# Side-chain swaps in a minibinder against an Sll1717-family P-loop ATPase

The target is an Sll1717-family P-loop ATPase from Alphaproteobacteria, possibly a single domain of it.

Target sequence: YTTCRDATWNSATLLDLIETRIKAKLGKSASWDKIIEPELMRGSQPKWNHILSRTFLRPRDVIRFLNGALKEAKKRGVEPILLSNKDIVSSREDYSSYLKAELDDEIRPHWQQWGEALQACSAISTITFEKSDFEREYRARVSKENKINTEEALSLLYRFSVIAYPTRSGYGGSGWVFQYIDQHSGWDSGAKNFKVHLGLKEYAKLREARST

Starting minibinder: MPIRRIFRATREEFERAKKRAARVLELYDDPDGIIYALLDERGRVAALVDVYDGGPKLAELGGVSLREALEVAEREYPELMRSFIEALREYLRR

The two are predicted to dock like this:
């Protein structure tokens, strides 16, 4: 077993991989920083971080996203070809469909009706949601064939990294526990709030919740 | 100096800043997020917040008008505060 080590990839090792591919295509002096326009994305986010947050930190996800963004950049017909913020944003919809298809392949053998749970998330329409809102929308959409109850649905969505739950106070850290990032944490059956993985944002038509 | 710091906030930091505000003013929204001004009781900007893609970003100010916040951001932090600048321009145009 030497070919399935995707869990060991992080921002730095993925950047090294992408730099290697860039140099192979464009020459030894090429680099990530030289193929992007330098402007930060919204929220003062580097383009690299924007892309990674929509992946499962797997080489194939990053490459798929970048190929889509490059296709958008090439449409402008401007030389030299540099990736802009708009190229990255414009490529998100096709990328999100790709990621959903990858998740279909992973989840459907275990839960054929998982799409009904994702439809419940779409009906809530926000990237973060409360357990009670999911329960209401999921129960309204569960087909007769779907034997998975609300609690089981949330735990399966977490298991496949479709959703995250909040970190507990006192542990430190950034706020959300996704299984693909924190592989040693288990499901938290006490969680009342969840976040959908950003890679599904466009497919599921989600937006940020308003503050009240 | 009216802009004190610009940083990624925790949820707790954002909630505390929001609780201290006399008003929360929505400046701009789009599918990716919402930008707020947190106003004090005199209607002066204490903070700008961009709630975007997994966490708030705050710019703390020393109690300035919206127009002064725009002018200072444009002068001193045109790149770091680009989204705030665009939101302020759009809001003040209305």
């Amino acid at each position: 077993y030497t070919t399935c080590r995707d869990a060991t990839w992080n921002s730095a090792t993925l950047l090294d991989l992408i730099e290697t591919r860039i140099k192979a295509k464009l020459g030894k002096s090429a680099s990530w920083d030289k193929i992007i326009e330098p402007e930060l994305m919204r929220g003062s986010q580097p383009k690299w971080n924007h892309i990674l947050s929509r992946t499962f930190l797997r080489p194939r996800d990053v490459i798929r996203f970048l190929n889509g963004a490059l296709k958008e950049a090439k449409k402008r017909g401007v030389e030299p070809i540099l990736l802009s913020n708009k190229d990255i944003v414009s490529s998100r919809e096709d990328y999100s469909s790709y990621l959903k298809a990858e998740l279909d392949d992973e989840i459907r053998p275990h839960w054929q009706q998982w799409g009904e749970a994702l439809q419940a998330c779409s009906a809530i329409s926000t990237i973060t949601f409360e357990k009670s809102d999911f329960e209401r929308e999921y129960r309204a959409r569960v087909s007769k064939e779907n034997k998975i109850n609300t609690e089981e649905a949330l735990s399966l969505l977490y298991r496949f990294s479709v959703i995250a739950y909040p970190t507990r106070s006192g542990y430190g850290g950034s706020g959300w526990v996704f299984q693909y990032i924190d592989q040693h944490s288990g499901w938290d059956s006490g969680a009342k709030n969840f976040k959908v993985h950003l890679g599904l944002k466009e497919y599921a038509k989600l937006r940020e919740a308003r503050s009240t | 100096m009216p802009i004190r710091r610009i940083f990624r906030a925790t949820r707790e930091e954002f909630e505390r800043a929001k609780k201290r505000a006399a008003r929360v003013l929505e400046l701009y929204d789009d599918p990716d997020g919402i930008i707020y001004a947190l106003l004090d009781e005199r209607g002066r900007v204490a903070a700008l917040v961009d709630v975007y893609d997994g966490g708030p970003k705050l710019a703390e100010l020393g109690g300035v008008s919206l127009r002064e916040a725009l002018e200072v951001a444009e002068r001193e932090y045109p790149e770091l505060m680009r989204s705030f600048i665009e939101a302020l321009r759009e809001y003040l145009r209305r």

All structures and binding effects described here are predicted by computation, and none has been measured.

## Trial 1: D50T

With D50T, computed binding goes down sharply. The binder's D50 sits on a strand and forms a salt bridge with target R42, whereas the threonine variant cannot be placed reliably on the target. A short, branched, neutral side chain may give up the ion pair without supplying anything in its place. The starting design remains the parent sequence.

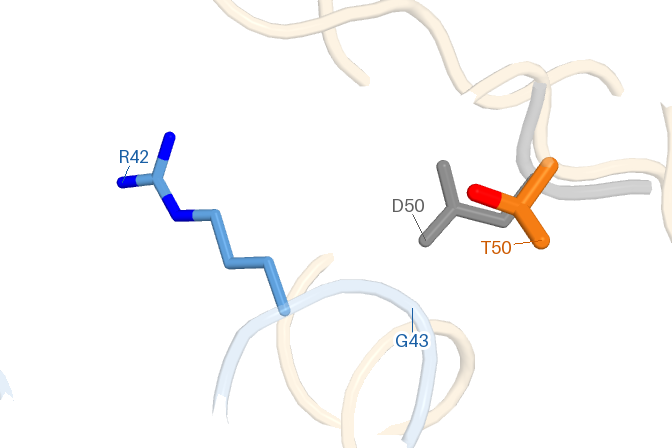
D50T beside target R42 and G43, with the old side chain in gray, the new one in orange and target residues in blue. Each close-up shows one of several predicted models, with close polar atoms joined by dashes; the description keeps to bonds found in a majority of the models.

## Trial 2: R8E

R8E leaves computed binding about level. On the binder's first strand, R8 only grazes target G43, and the glutamate lies just as loosely near target G172 and S174. Such marginal contact may explain why a charge reversal is tolerated. The swap is not kept.

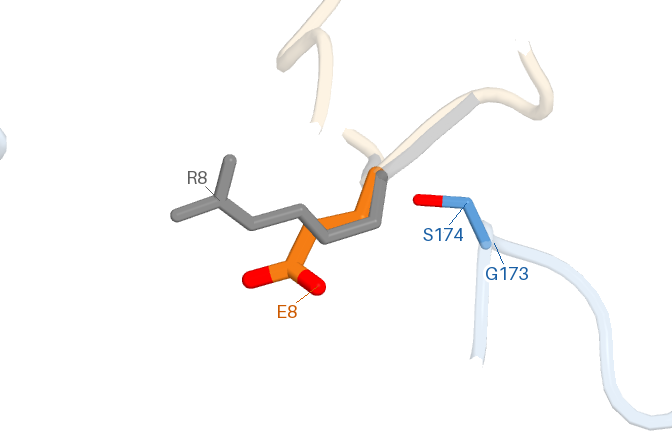
R8E near target G173 and S174, with the old binder laid onto the new pose.

## Trial 3: E26Q

The E26Q variant is expected to be a weaker binder and is dropped. The binder's strand residue E26 pairs with target R210, while glutamine hydrogen-bonds to target S211 and T212 instead. Binder D29 also loses its salt bridge to R210, and binder I34 no longer packs there. Neutral hydrogen bonds appear to be poor compensation for releasing this arginine.

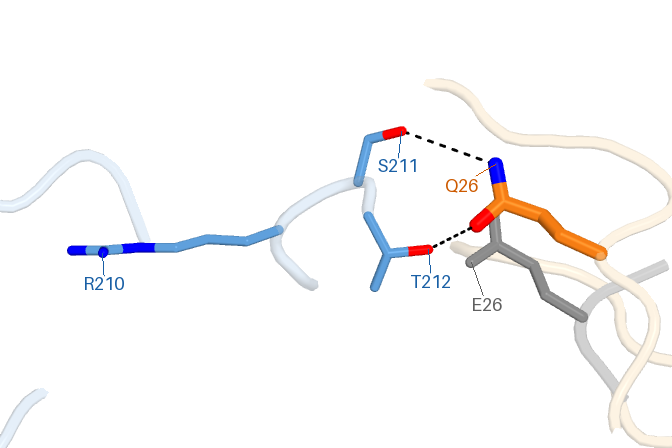
E26Q with target R210, S211 and T212.

## Trial 4: I34K

Computed binding falls steeply with I34K. The binder's I34 rests against target R210 from a strand, and with lysine no dependable arrangement of the complex emerges. The likely cause is that a hydrophobic support gives way to a positive charge beside another positive charge. Isoleucine stays.

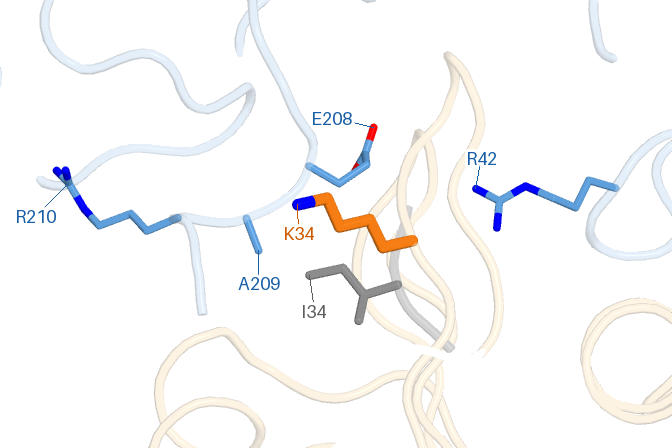
I34K among target R42, E208, A209 and R210.

## Trial 5: K57G

K57G makes little difference to computed binding. The binder's strand residue K57 hydrogen-bonds to target S44, and glycine makes no lasting contact. Binder R82 meanwhile gains a hydrogen bond to the backbone of target L40. The lysine seems dispensable, but the parent sequence is unchanged.

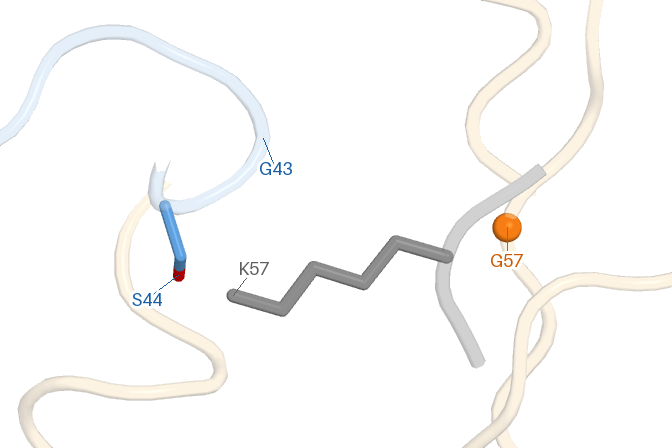
K57G next to target G43 and S44.

## Trial 6: P31Y

P31Y is expected to bind about as well as the parent sequence and is not adopted. In a binder loop, P31 makes a backbone hydrogen bond to target K201. Tyrosine keeps it, hydrogen-bonds to the backbone of target K201 and L206, and lies against both as well as target E202 and R207. Lost contacts from binder K18 to target S211 and binder I35 to target R42 may cancel the gain.

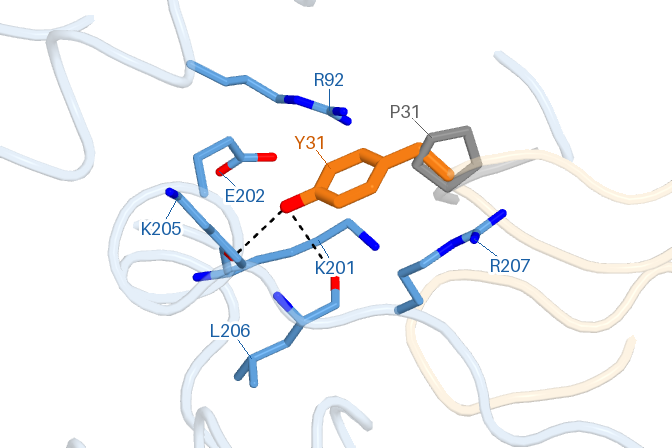
P31Y with target R92, K201, E202, K205, L206 and R207.

## Trial 7: G54E

G54E lowers computed binding and is discarded. The binder's loop glycine only brushes target K195 and E208, while glutamate packs against and hydrogen-bonds to target Q45. Neighboring binder D53, however, now sits close to the like charge of target E208. That repulsion, or the loss of glycine's backbone freedom, may outweigh the new contact.

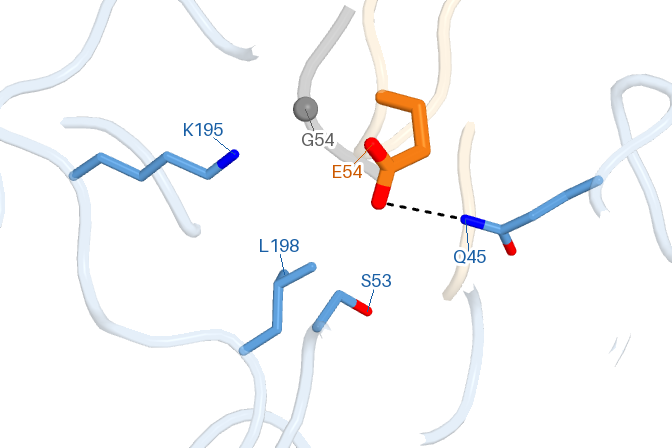
G54E with target Q45, S53, K195 and L198.

## Trial 8: D32W

D32W is expected to make a weaker binder. From its loop, binder D32 forms salt bridges with target R92 and K201, despite lying near target E202. The tryptophan variant has no trustworthy bound structure, which suggests that this basic site suits a small acid better than a bulky neutral ring. Aspartate is retained.

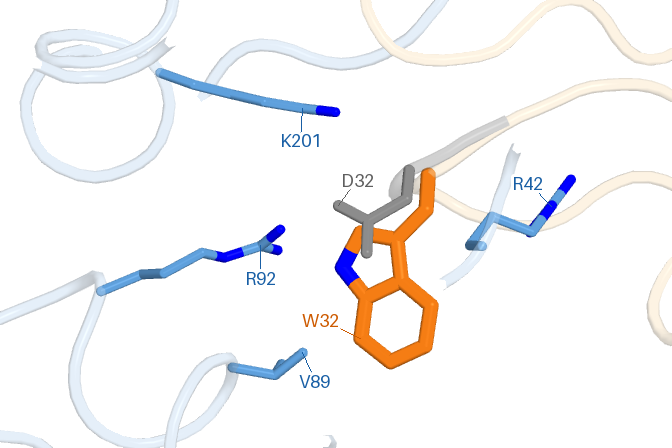
D32W among target R42, V89, R92 and K201.

## Trial 9: P31H

Computed binding goes up with P31H. Histidine packs against target R207, and the backbone hydrogen bond to target K201 passes from binder position 31 to D32. Binder I34 and Y52 gain packing on target E208 and H50, respectively, although binder I35 and L80 lose contacts. Since tyrosine also reaches R207 without benefit, the advantage may lie in how the loop settles around the smaller ring. This variant becomes the parent sequence.

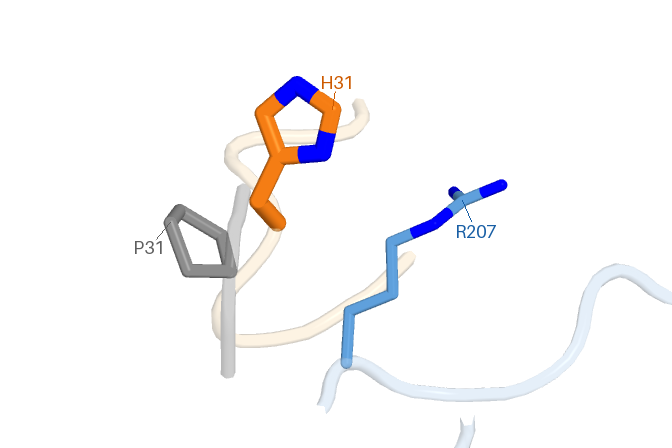
P31H beside target R207.

## Trial 10: K57L

Adding K57L gives what is expected to be a stronger binder. Leucine keeps the lysine's packing on target G43 but gives up its contacts with target S44. Binder L80 recovers a backbone hydrogen bond to S44, and binder R82 bonds to the backbone of target L40. Glycine also allows the R82 bond without a gain, so an uncharged side chain that still covers G43 may be what helps. The swap is carried forward.

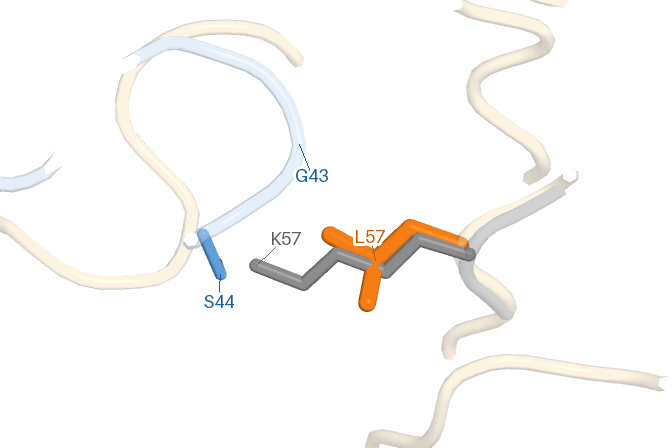
K57L next to target G43 and S44.

## Trial 11: Y52W

With Y52W, computed binding goes down. The binder's strand residue Y52 lies against target R42 and H50 and hydrogen-bonds to target R92. Tryptophan stays on R42 but otherwise touches target G43 and Q45, losing H50 and R92. Tyrosine's narrower ring and hydroxyl seem the better fit, and it remains in place.

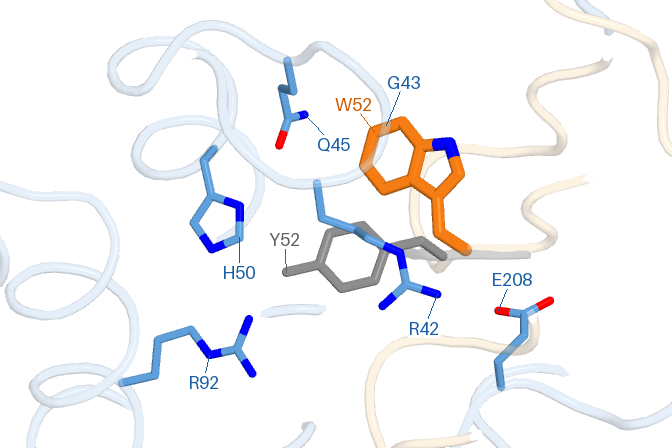
Y52W with target R42, G43, Q45, H50, R92 and E208.

## Trial 12: G33A

G33A is expected to be a much weaker binder and is rejected. The binder's strand glycine makes only glancing contact with target R42 and E208. Alanine presses against R42, while binder D50 stops packing on that arginine. Even a methyl group may crowd R42 or strain a backbone shape that suits glycine.

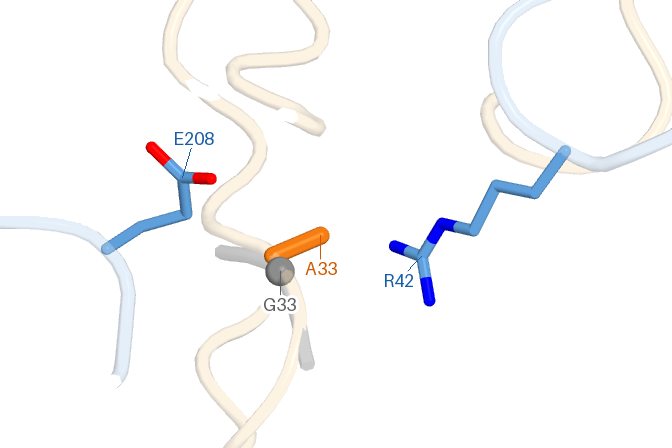
G33A with target R42 and E208.

## Trial 13: V24E

Computed binding holds roughly steady with V24E, which is not kept. The binder's strand valine hardly reaches target S211, whereas glutamate forms a salt bridge with target R210. Binder D29 loses its own bridge to R210, and binder K18 and Y36 lose hydrogen bonds to S211. The new acid apparently just replaces an existing partner.

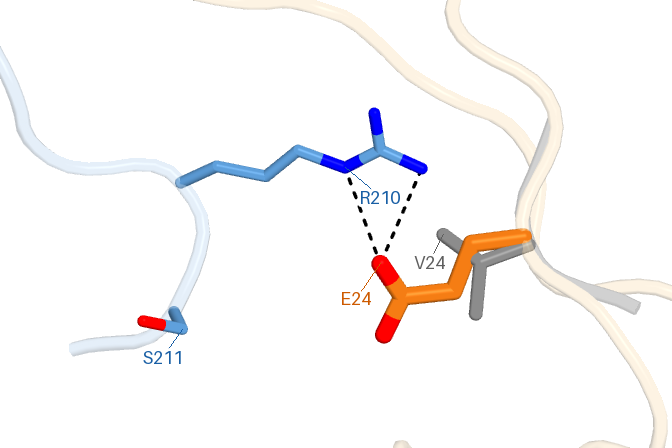
V24E near target R210 and S211.

## Trial 14: G55D

G55D raises computed binding and joins the parent sequence. Neither glycine nor aspartate at this binder strand position stays in contact with the target. Elsewhere, binder R8 bonds to the backbone of target S44, binder Y28 packs on target R42, and binder H31 pairs backbone to backbone with target E208, while binder D32, D50 and D53 each give up a contact. The effect is presumably indirect, and the contacts do not settle its cause.

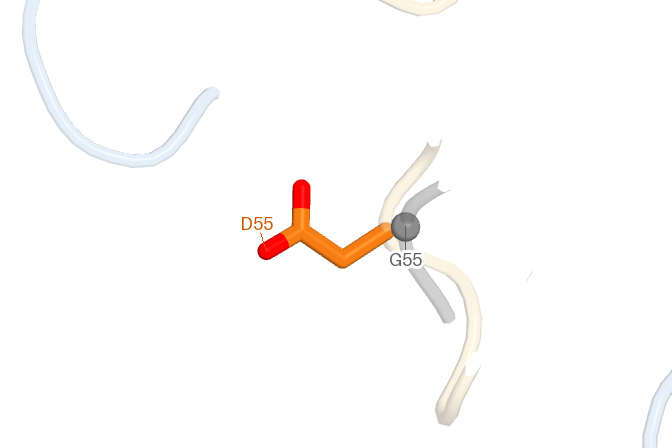
G55D, with no target residue close enough to be drawn.

## Trial 15: D50Y

D50Y has no appreciable effect on computed binding and is left out. The salt bridge to target R42 disappears, but tyrosine packs on target G43 and hydrogen-bonds to its backbone. The charge at binder position 50 is therefore replaceable in this parent sequence, perhaps because tyrosine offers compensation that threonine cannot.

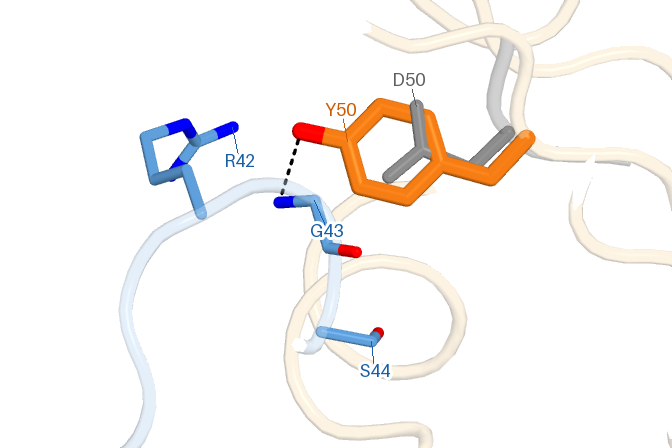
D50Y with target R42, G43 and S44.

## Trial 16: R82M

The R82M variant is expected to be a weaker binder. From a binder helix, R82 packs against target E39, forms a salt bridge with it and hydrogen-bonds to the backbone of target L40. Methionine can make neither polar interaction and has no persistent contact, which probably explains the decline. Arginine is kept.

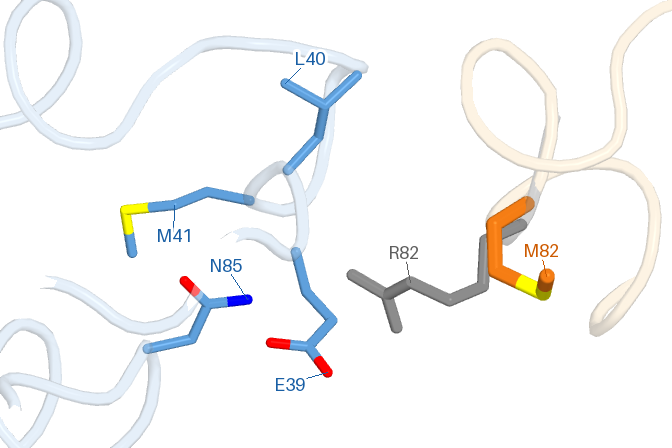
R82M near target E39, L40, M41 and N85.

## Trial 17: E26M

E26M sends computed binding down and is set aside. Methionine rests against target R210 but cannot reproduce the glutamate's salt bridge. Together with the glutamine result, this suggests that binder position 26 contributes through its negative charge.

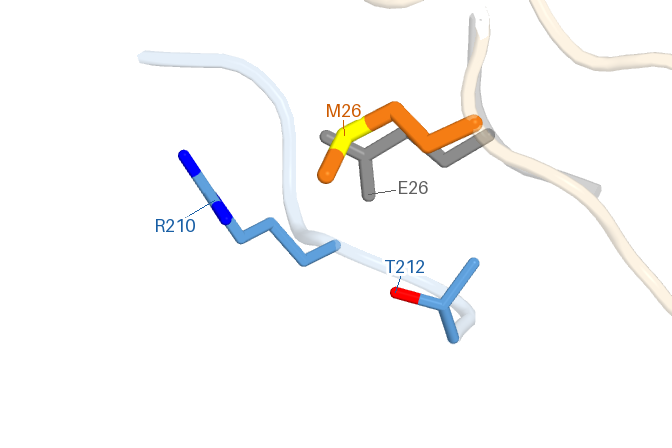
E26M with target R210 and T212.

## The final design

The best design carries P31H/G55D/K57L and is expected to be a much stronger binder than the starting design, with a confidently predicted interface.

Final sequence: MPIRRIFRATREEFERAKKRAARVLELYDDHDGIIYALLDERGRVAALVDVYDGDPLLAELGGVSLREALEVAEREYPELMRSFIEALREYLRR

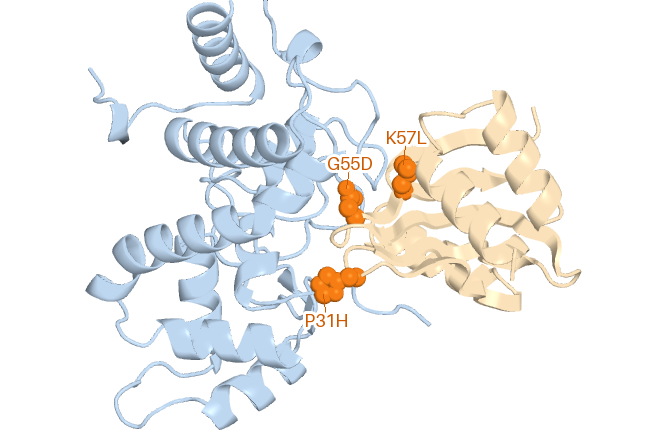
The whole final complex, with the target in pale blue, the binder in pale orange and the side chains that differ from the start as orange spheres.

## What the target wants from a binder

The predictions favor acidic side chains facing the target's basic residues: binder E26 at target R210, and binder D32 at target R92 and K201. Binder D29, D30 and D53 make similar pairings but are untested. Target E39 calls for the opposite charge, supplied by binder R82.

Shape matters too. The modelled interface prefers hydrophobic binder I34 against target R210, and binder Y52 against target R42 and H50 with a hydrogen bond to target R92. Binder position 50 accepts aspartate or tyrosine, while positions 33 and 54 fare best as glycine among the residues tried. Computed gains come from binder H31 beside target R207, binder L57 over target G43 and, apparently indirectly, binder D55.

The predictions argue against neutralizing binder E26, D32 or R82, putting lysine at 34 or threonine at 50, and enlarging positions 33, 52 or 54. Extra contacts bring little predicted benefit when they displace existing ones.